# Redesigning a minibinder against CheD

The target was the probable chemoreceptor glutamine deamidase CheD from Desulfitobacterium hafniense.

Target sequence: MSNVISVGMADLKTTKAPNILMTAGLGSCIGICVHDPIQKVGGMAHIMLPTAGSAPGGNPAKYADTAMDLLVTEILRLGASKSRLRAKMAGGAQMFSFPGKPPVLKIGDRNAEQVIVELKRLGIPLLVSDVGGSFGRTIHFDVGTGDLKVRTINHGEKVI

Starting binder: MTEKEEELLLLKNALKQLEDPEEYKNVFGISEKTLKKLKKRFKKALEIAKKTGDWDPSFFFIN

In silico complex, binder last:
Amino acid sequence: MSNVISVGMADLKTTKAPNILMTAGLGSCIGICVHDPIQKVGGMAHIMLPTAGSAPGGNPAKYADTAMDLLVTEILRLGASKSRLRAKMAGGAQMFSFPGKPPVLKIGDRNAEQVIVELKRLGIPLLVSDVGGSFGRTIHFDVGTGDLKVRTINHGEKVI
Amino acid sequence: MTEKEEELLLLKNALKQLEDPEEYKNVFGISEKTLKKLKKRFKKALEIAKKTGDWDPSFFFIN
């Protein structure tokens, strides 16, 4: 029997098959999902901002750069092999923009860009992403299969 | 979770992202005045959504 484990904003969790990690409320935030498909262990982080910058301390799960380090560390602690890690991500929307008016903030784009930078630094392939747009997402990540189910409030559901 | 609950969560998360003005000034280059204006609009949108179930996406734009 599988359990669904909820990951809150600025939080991260790791687990083993057959458990499912889920997070909701992905506007401009990113849900970054990583697993070892052989050991069938993995994790998810719900990051808010791209970098911790010059403000050290606080919650490492809040920022893409610090969250990626912690997430990988915790997945390895479950017995994963770093060379087998594969990643998927979703989110990074520009939630509340009107046609013909420029957005004030590009937080979603900045978050997605930074996750890509951090994955390259860590040597982890990004297999697929569902980022951008102007709608919220809820995601479910199966750490065993690597399936990422993405549901949007008004645009249905798909598996990537 | 209902569609309304998901929309409220999106607004709450947006406010949380805007919580630290120094992070936004340093990372995104927006002024504290602009950030305070956005936070005020999101807080108003959240209050309306909690009471009436309606919210207005124009609250993200600053004219």
């Amino acid at each position: 029997m599988s359990n669904v484990i909820s990951v809150g904003m600025a939080d991260l969790k790791t687990t083993k098959a057959p458990n499912i990690l889920m997070t909701a409320g992905l506007g401009s935030c990113i849900g970054i999902c990583v697993h070892d498909p052989i050991q069938k262990v993995g994790g998810m982080a719900h990051i808010m901002l791209p970098t911790a910058g010059s403000a050290p301390g606080g919650n490492p799960a809040k920022y893409a750069d610090t969250a990626m380090d912690l997430l990988v560390t915790e997945i390895l602690r479950l017995g994963a092999s770093k060379s087998r890690l594969r990643a998927k991500m979703a989110g990074g929307a520009q939630m509340f923009s009107f046609p013909g008016k420029p957005p004030v903030l590009k937080i979603g784009d900045r978050n997605a860009e930074q996750v890509i930078v951090e994955l390259k630094r860590l040597g982890i392939p990004l297999l697929v992403s569902d980022v951008g747009g102007s709608f919220g997402r809820t995601i479910h990540f199966d750490v065993g299969t690597g399936d990422l189910k993405v549901r949007t409030i008004n645009h249905g559901e798909k598996v990537i | 979770m209902t569609e309304k609950e998901e929309e409220l969560l999106l607004l709450k998360n947006a406010l949380k992202q805007l919580e630290d003005p120094e992070e936004y000034k340093n990372v995104f280059g927006i002024s504290e005045k602009t950030l305070k204006k956005l936070k005020k609009r999101f807080k108003k949108a959240l209050e309306i959504a909690k009471k009436t179930g309606d919210w207005d996406p124009s609250f993200f734009f600053i004219n």

All structures and outcomes here were computed from predicted interfaces, and none was measured.

## Round 1: E23K+F61L

The starting binder had no reliable placement on the target, so E23 in helix 2 and F61 in helix 4 had no assignable partners. The E23K+F61L variant probably bound worse in the prediction and was dropped. Its placement was also uncertain, leaving no contacts to interpret.

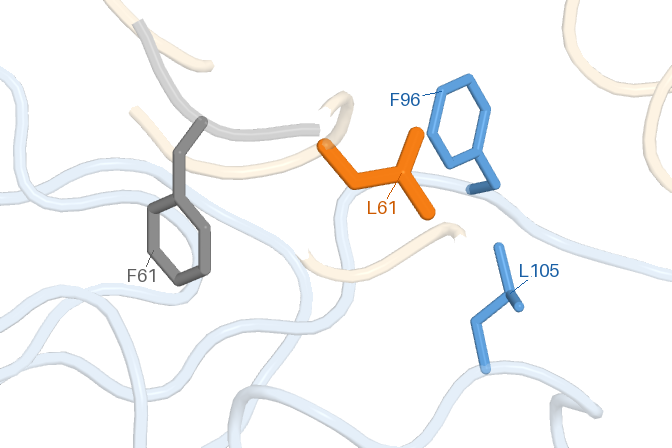
F61L near target F96 and L105, with the old binder overlaid on the new pose, the old side chain gray, the new one orange and target residues blue. Dashes in these pictures mark polar contacts in a single prediction; only those that persist from model to model count as bonds in the text.

## Round 2: N13K+V27D

Charges replaced N13 in helix 1 and V27 in helix 2, neither with known partners. N13K+V27D hardly moved predicted binding, and the starting design stayed. The binder still found no convincing position.

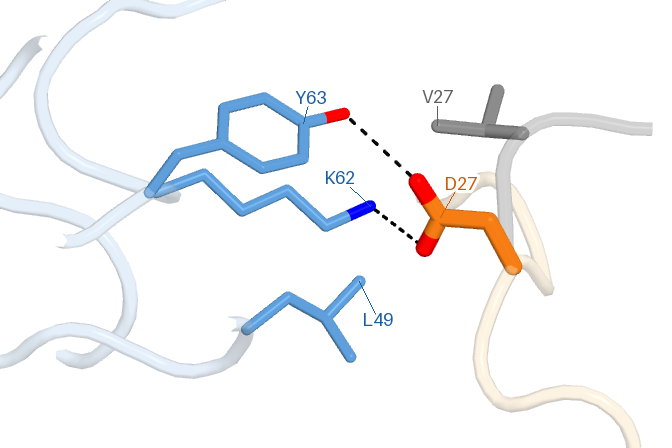
V27D in overlay, with target L49, K62 and Y63.

## Round 3: L10K+F60K

Lysines replaced L10 in helix 1 and F60 in helix 4, whose contacts were likewise unknown. Modelled binding was weaker than in the running best, so both were discarded. Losing hydrophobic side chains may have hurt, but there was no dependable pose to check.

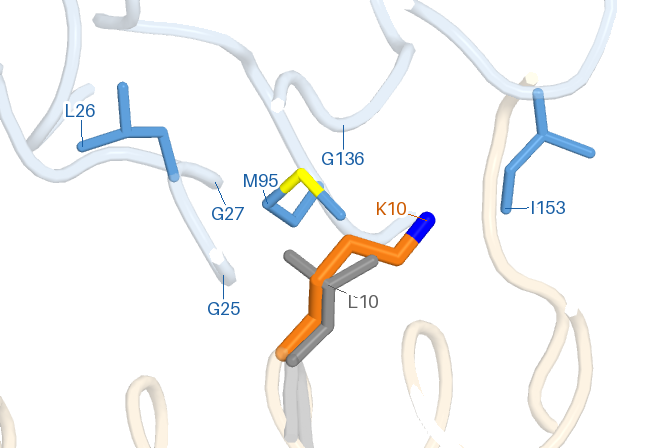
L10K with target G25, L26, M95 and G136.

## Round 4: E7K+F42V

E7 in helix 1 reversed its charge and F42 in helix 3 shrank, both in the still unplaced binder. The E7K+F42V variant was predicted to bind better and became the running best. A credible pose emerged, with K7 against target I153 and V42 against target F96. The smaller valine may have made room for that ring, although neither change was tested alone.

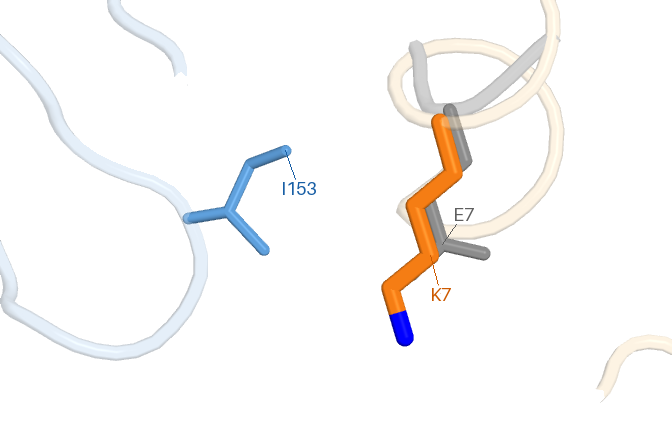
E7K beside target I153.

## Round 5: F60L

Leucine replaced F60, which rested on target F96. F60L left computed binding about the same and was not kept. L60 only grazed target M95, F96 and S97. Elsewhere, binder D20 gained a salt bridge to target K62 while binder A14 lost target F96, so gains and losses may have cancelled.

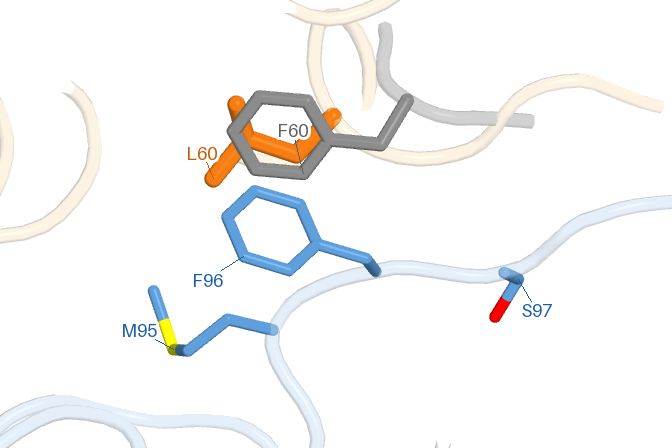
F60L with target M95, F96 and S97.

## Round 6: E23R

Arginine replaced E23, which touched target L49, hydrogen-bonded to Y63 and formed a salt bridge with K62. Predicted binding was about as strong as in the running best, so E23 stayed. R23 kept target L49 and Y63 and bonded to the A52 backbone. Binder D20 took over target K62, perhaps cushioning the charge reversal.

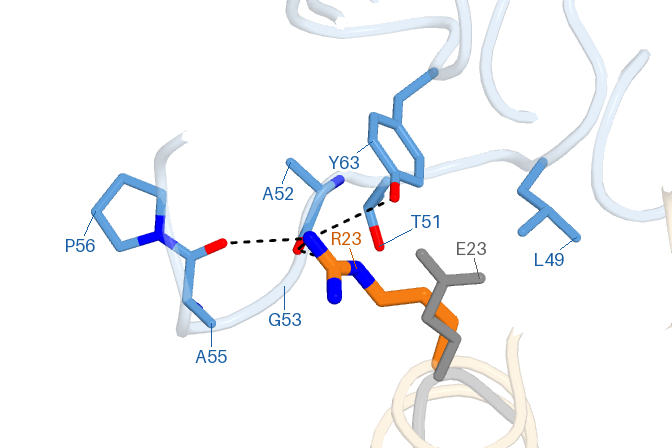
E23R with target L49, A52 and Y63.

## Round 7: V42M+N63W

V42 lay against target F96, and the terminal N63 brushed target P99. The V42M+N63W variant was expected to bind about as well and was set aside. M42 held the same partner and W63 reached target F98. Binder R41, however, approached the similarly charged target K101, possibly offsetting the added packing.

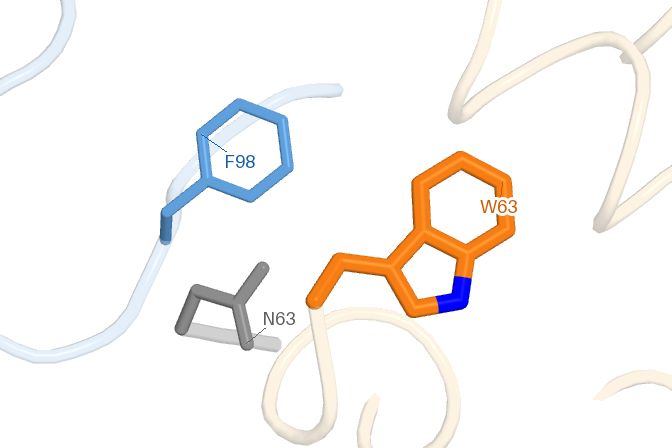
N63W in overlay, beside target F98.

## Round 8: N26R+V27L

In helix 2, N26 had no lasting partner, while the V27 backbone hydrogen-bonded to target R110. N26R+V27L deserved a look because it greatly improved predicted binding, and both changes were carried forward.

R26 hydrogen-bonded to target T51 and to the backbones of T51 and A52. L27 kept the bond to target R110 and settled against L49 and P50. Arginine offers long-reaching donors for exposed carbonyls, and leucine extends farther than valine, so together they plausibly gripped both the polar and nonpolar parts of this loop. Their separate shares were unresolved.

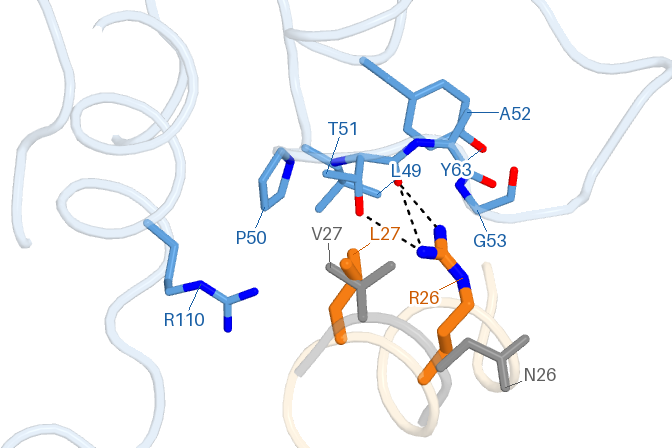
N26R+V27L with target L49, P50, T51, A52 and R110.

## Round 9: F61W+N63D

F61 skimmed target F96 and S97, and N63 had no regular contact. With F61W+N63D, modelled binding roughly matched the running best, which was retained. W61 met target S134 and D63 formed a salt bridge with target K101, but binder Y24 and F28 lost target L105, perhaps an even trade.

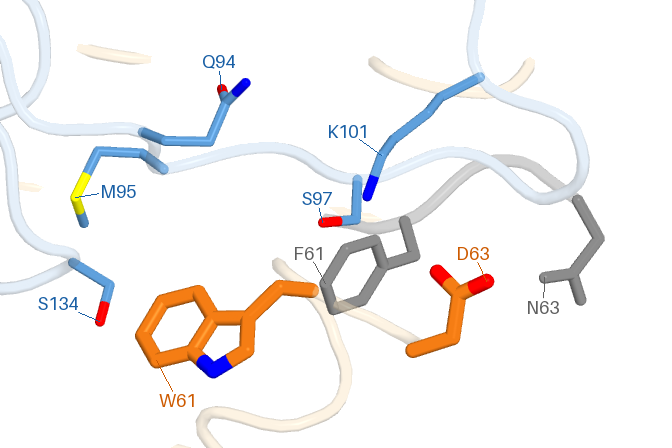
F61W+N63D in overlay, with target M95, S97, K101 and S134.

## Round 10: W55F+D56S

Binder loop residues W55 and D56 made no persistent target contact. The W55F+D56S variant was predicted to bind about as well and was not adopted. Neither replacement engaged the target, which likely explained the indifference.

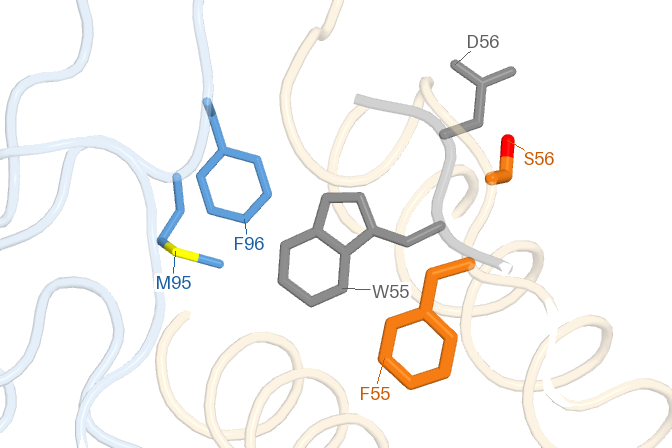
W55F+D56S with target M95 and F96.

## Round 11: L11I+F60Y

L11 in helix 1 had no stable target partner, and F60 now only grazed target F96. L11I+F60Y impaired computed binding and was dropped. Neither new residue held the target, but binder E23 lost its bridge to target K62, and binder R26 its bond to target A52. The harm may therefore have come indirectly, through a shifted helix 2.

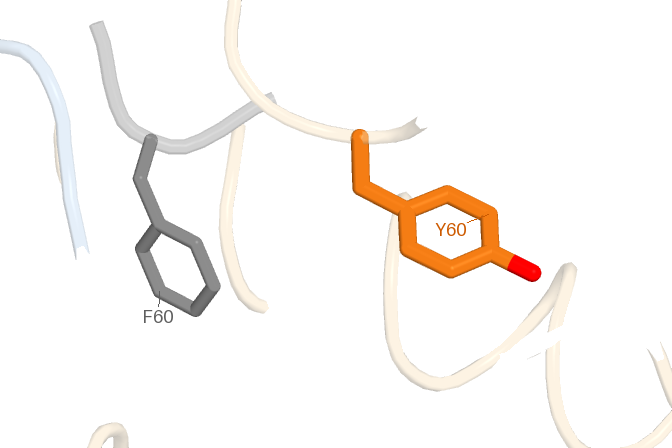
F60Y in overlay, with no target residue near enough to draw.

## Round 12: L27V+F28L

L27 contacted target L49, P50 and R110, while F28 lay against target L105, I107 and R110. In the L27V+F28L variant, predicted binding was far weaker than in the running best, which stood.

V27 kept the same partners, but L28 lost target L105. Binder E23 also lost its packing on target L49 and Y63, and binder R26 a bond to target T51. The smaller side chains probably seated helix 2 less well, though the loss could not be pinned on either one.

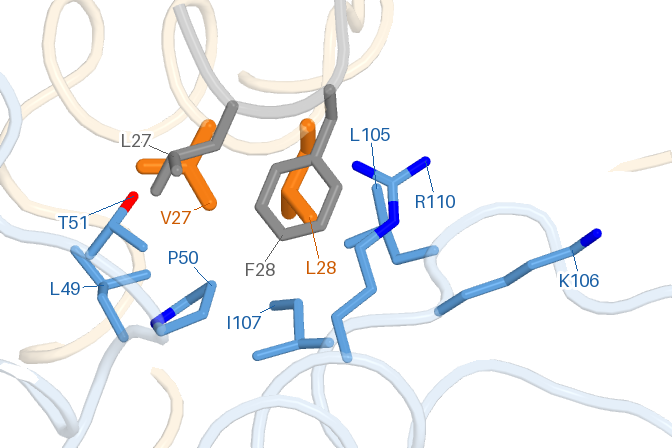
L27V+F28L with target L49, P50, L105, I107 and R110.

## Round 13: F60L

F60L recurred, this time with F60 only lightly touching target F96. The variant again bound about as well in the prediction and was not kept. L60 packed against that residue and their backbones hydrogen-bonded, but binder I30 lost target L105, possibly balancing the gain.

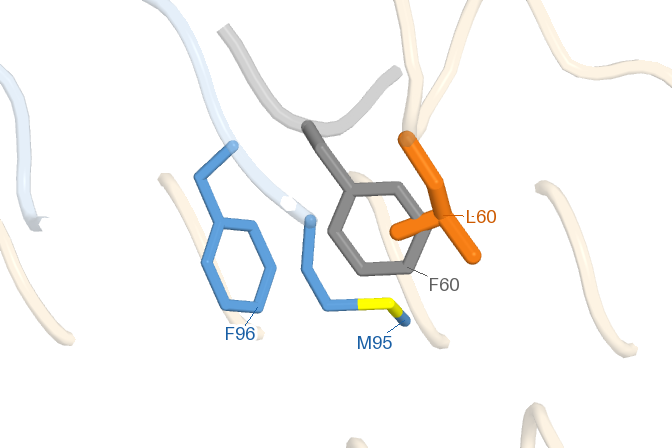
F60L with target M95 and F96.

## Round 14: N13F

Phenylalanine replaced N13, which touched target M9 and hydrogen-bonded to the G25 backbone. N13F was worth noting because it scarcely moved predicted binding; N13 stayed. The ring covered target M9, G25 and H46, apparently making up for the hydrogen bond with packing.

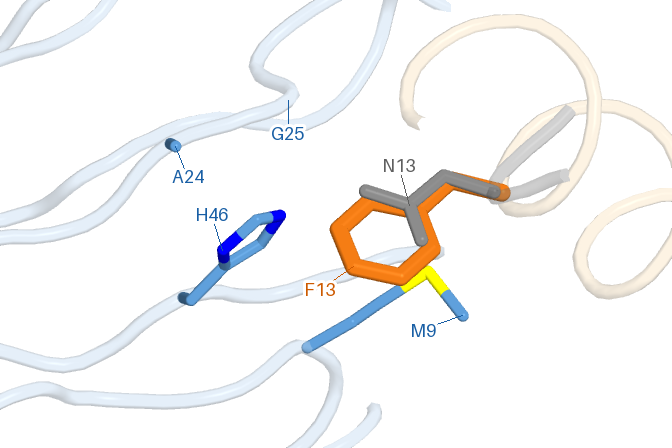
N13F with target M9, A24, G25 and H46.

## Round 15: F61Y

A hydroxyl was added to F61, which had glancing contact with target F96 and S97. Modelled binding was about as strong as in the running best, so F61 remained. Y61 lay on target M95, S134 and F135 and bonded to the G136 backbone. Why these extra contacts brought no benefit was unclear.

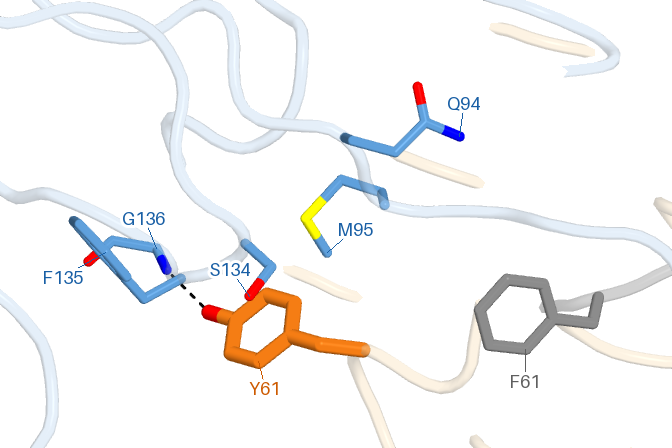
F61Y in overlay, with target M95, S134, F135 and G136.

## Round 16: Y24F

A hydroxyl was removed from Y24 in helix 2, which sat against target L49, L105 and I107. The Y24F variant was predicted to bind better and became the running best. F24 kept the same partners. Their aliphatic side chains cannot hydrogen-bond, so phenylalanine probably avoided the cost of burying a polar group.

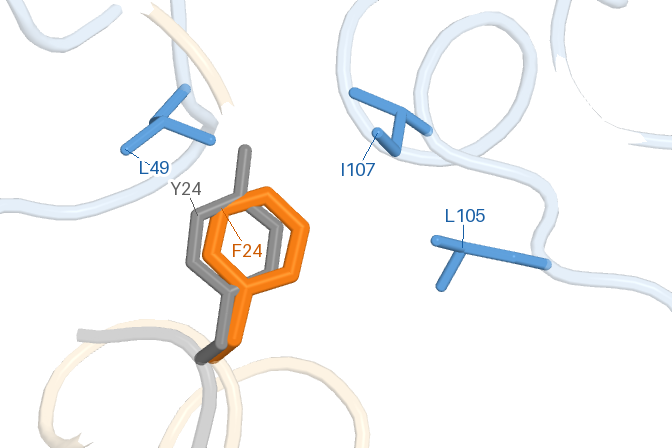
Y24F with target L49, L105 and I107.

## Round 17: Q17W+F61I

Q17 in helix 1 hydrogen-bonded to target S28 and the M48 backbone, and F61 now rested on target M95. Q17W+F61I impaired predicted binding and was discarded. W17 touched more of the target, including M9, F96 and I107, and kept the M48 bond but lost the one to S28. I61 moved to target P99. Binder E23 lost its salt bridge and F24 left target L49, suggesting that the bulky indole displaced helix 2, although F61I could have contributed.

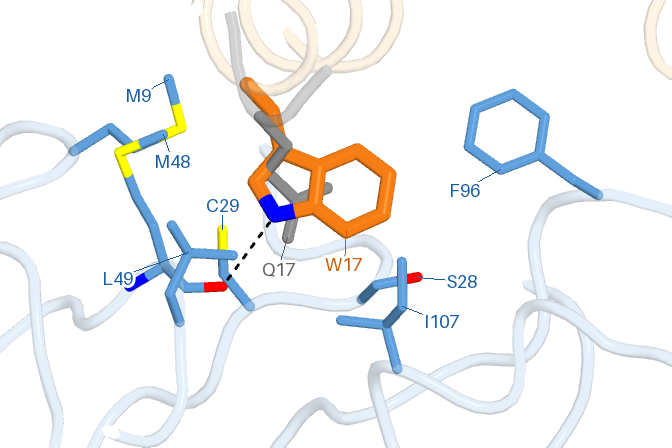
Q17W with target M9, S28, M48, F96 and I107.

## The overall best: E7K+Y24F+N26R+V27L+F42V

This design had a confidently modelled interface and was predicted to bind far better than the start.

Final binder: MTEKEEKLLLLKNALKQLEDPEEFKRLFGISEKTLKKLKKRVKKALEIAKKTGDWDPSFFFIN

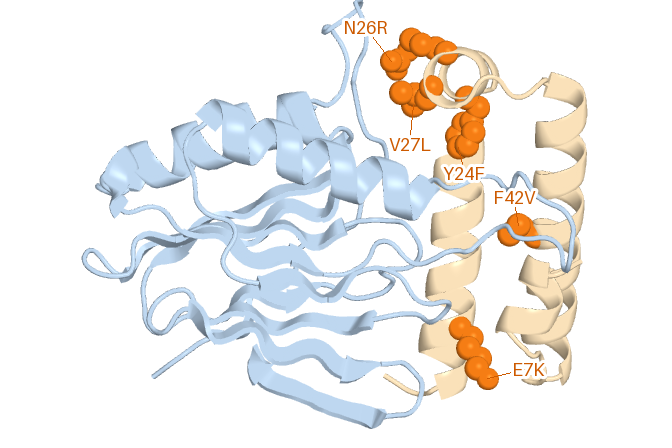
The final complex, with the target pale blue, the binder pale orange and the changed side chains as orange spheres.

## What the predictions favored

On binder helix 2, the predictions favored hydrophobic F24, L27 and F28 over target L49, P50, L105 and I107, with phenylalanine preferred to tyrosine at 24. Alongside them, R26 supplied hydrogen bonds to target T51 and A52. E23 paired with target K62, although arginine served about equally.

On helix 1, the favored design placed K7 against target I153, nonpolar L10 against target G25 and L26, and polar Q17 between target S28 and M48. Binder position 13 accepted an amide or an aromatic ring. Aliphatic binder residues A14, L18, L38 and V42 surrounded target F96.

Extra contacts from binder positions 60 to 63 brought no clear predicted gain. The changes to avoid, each seen only as a pair, were shrinking 27 and 28 above all, followed by L10K+F60K, L11I+F60Y, Q17W+F61I and, less certainly, E23K+F61L.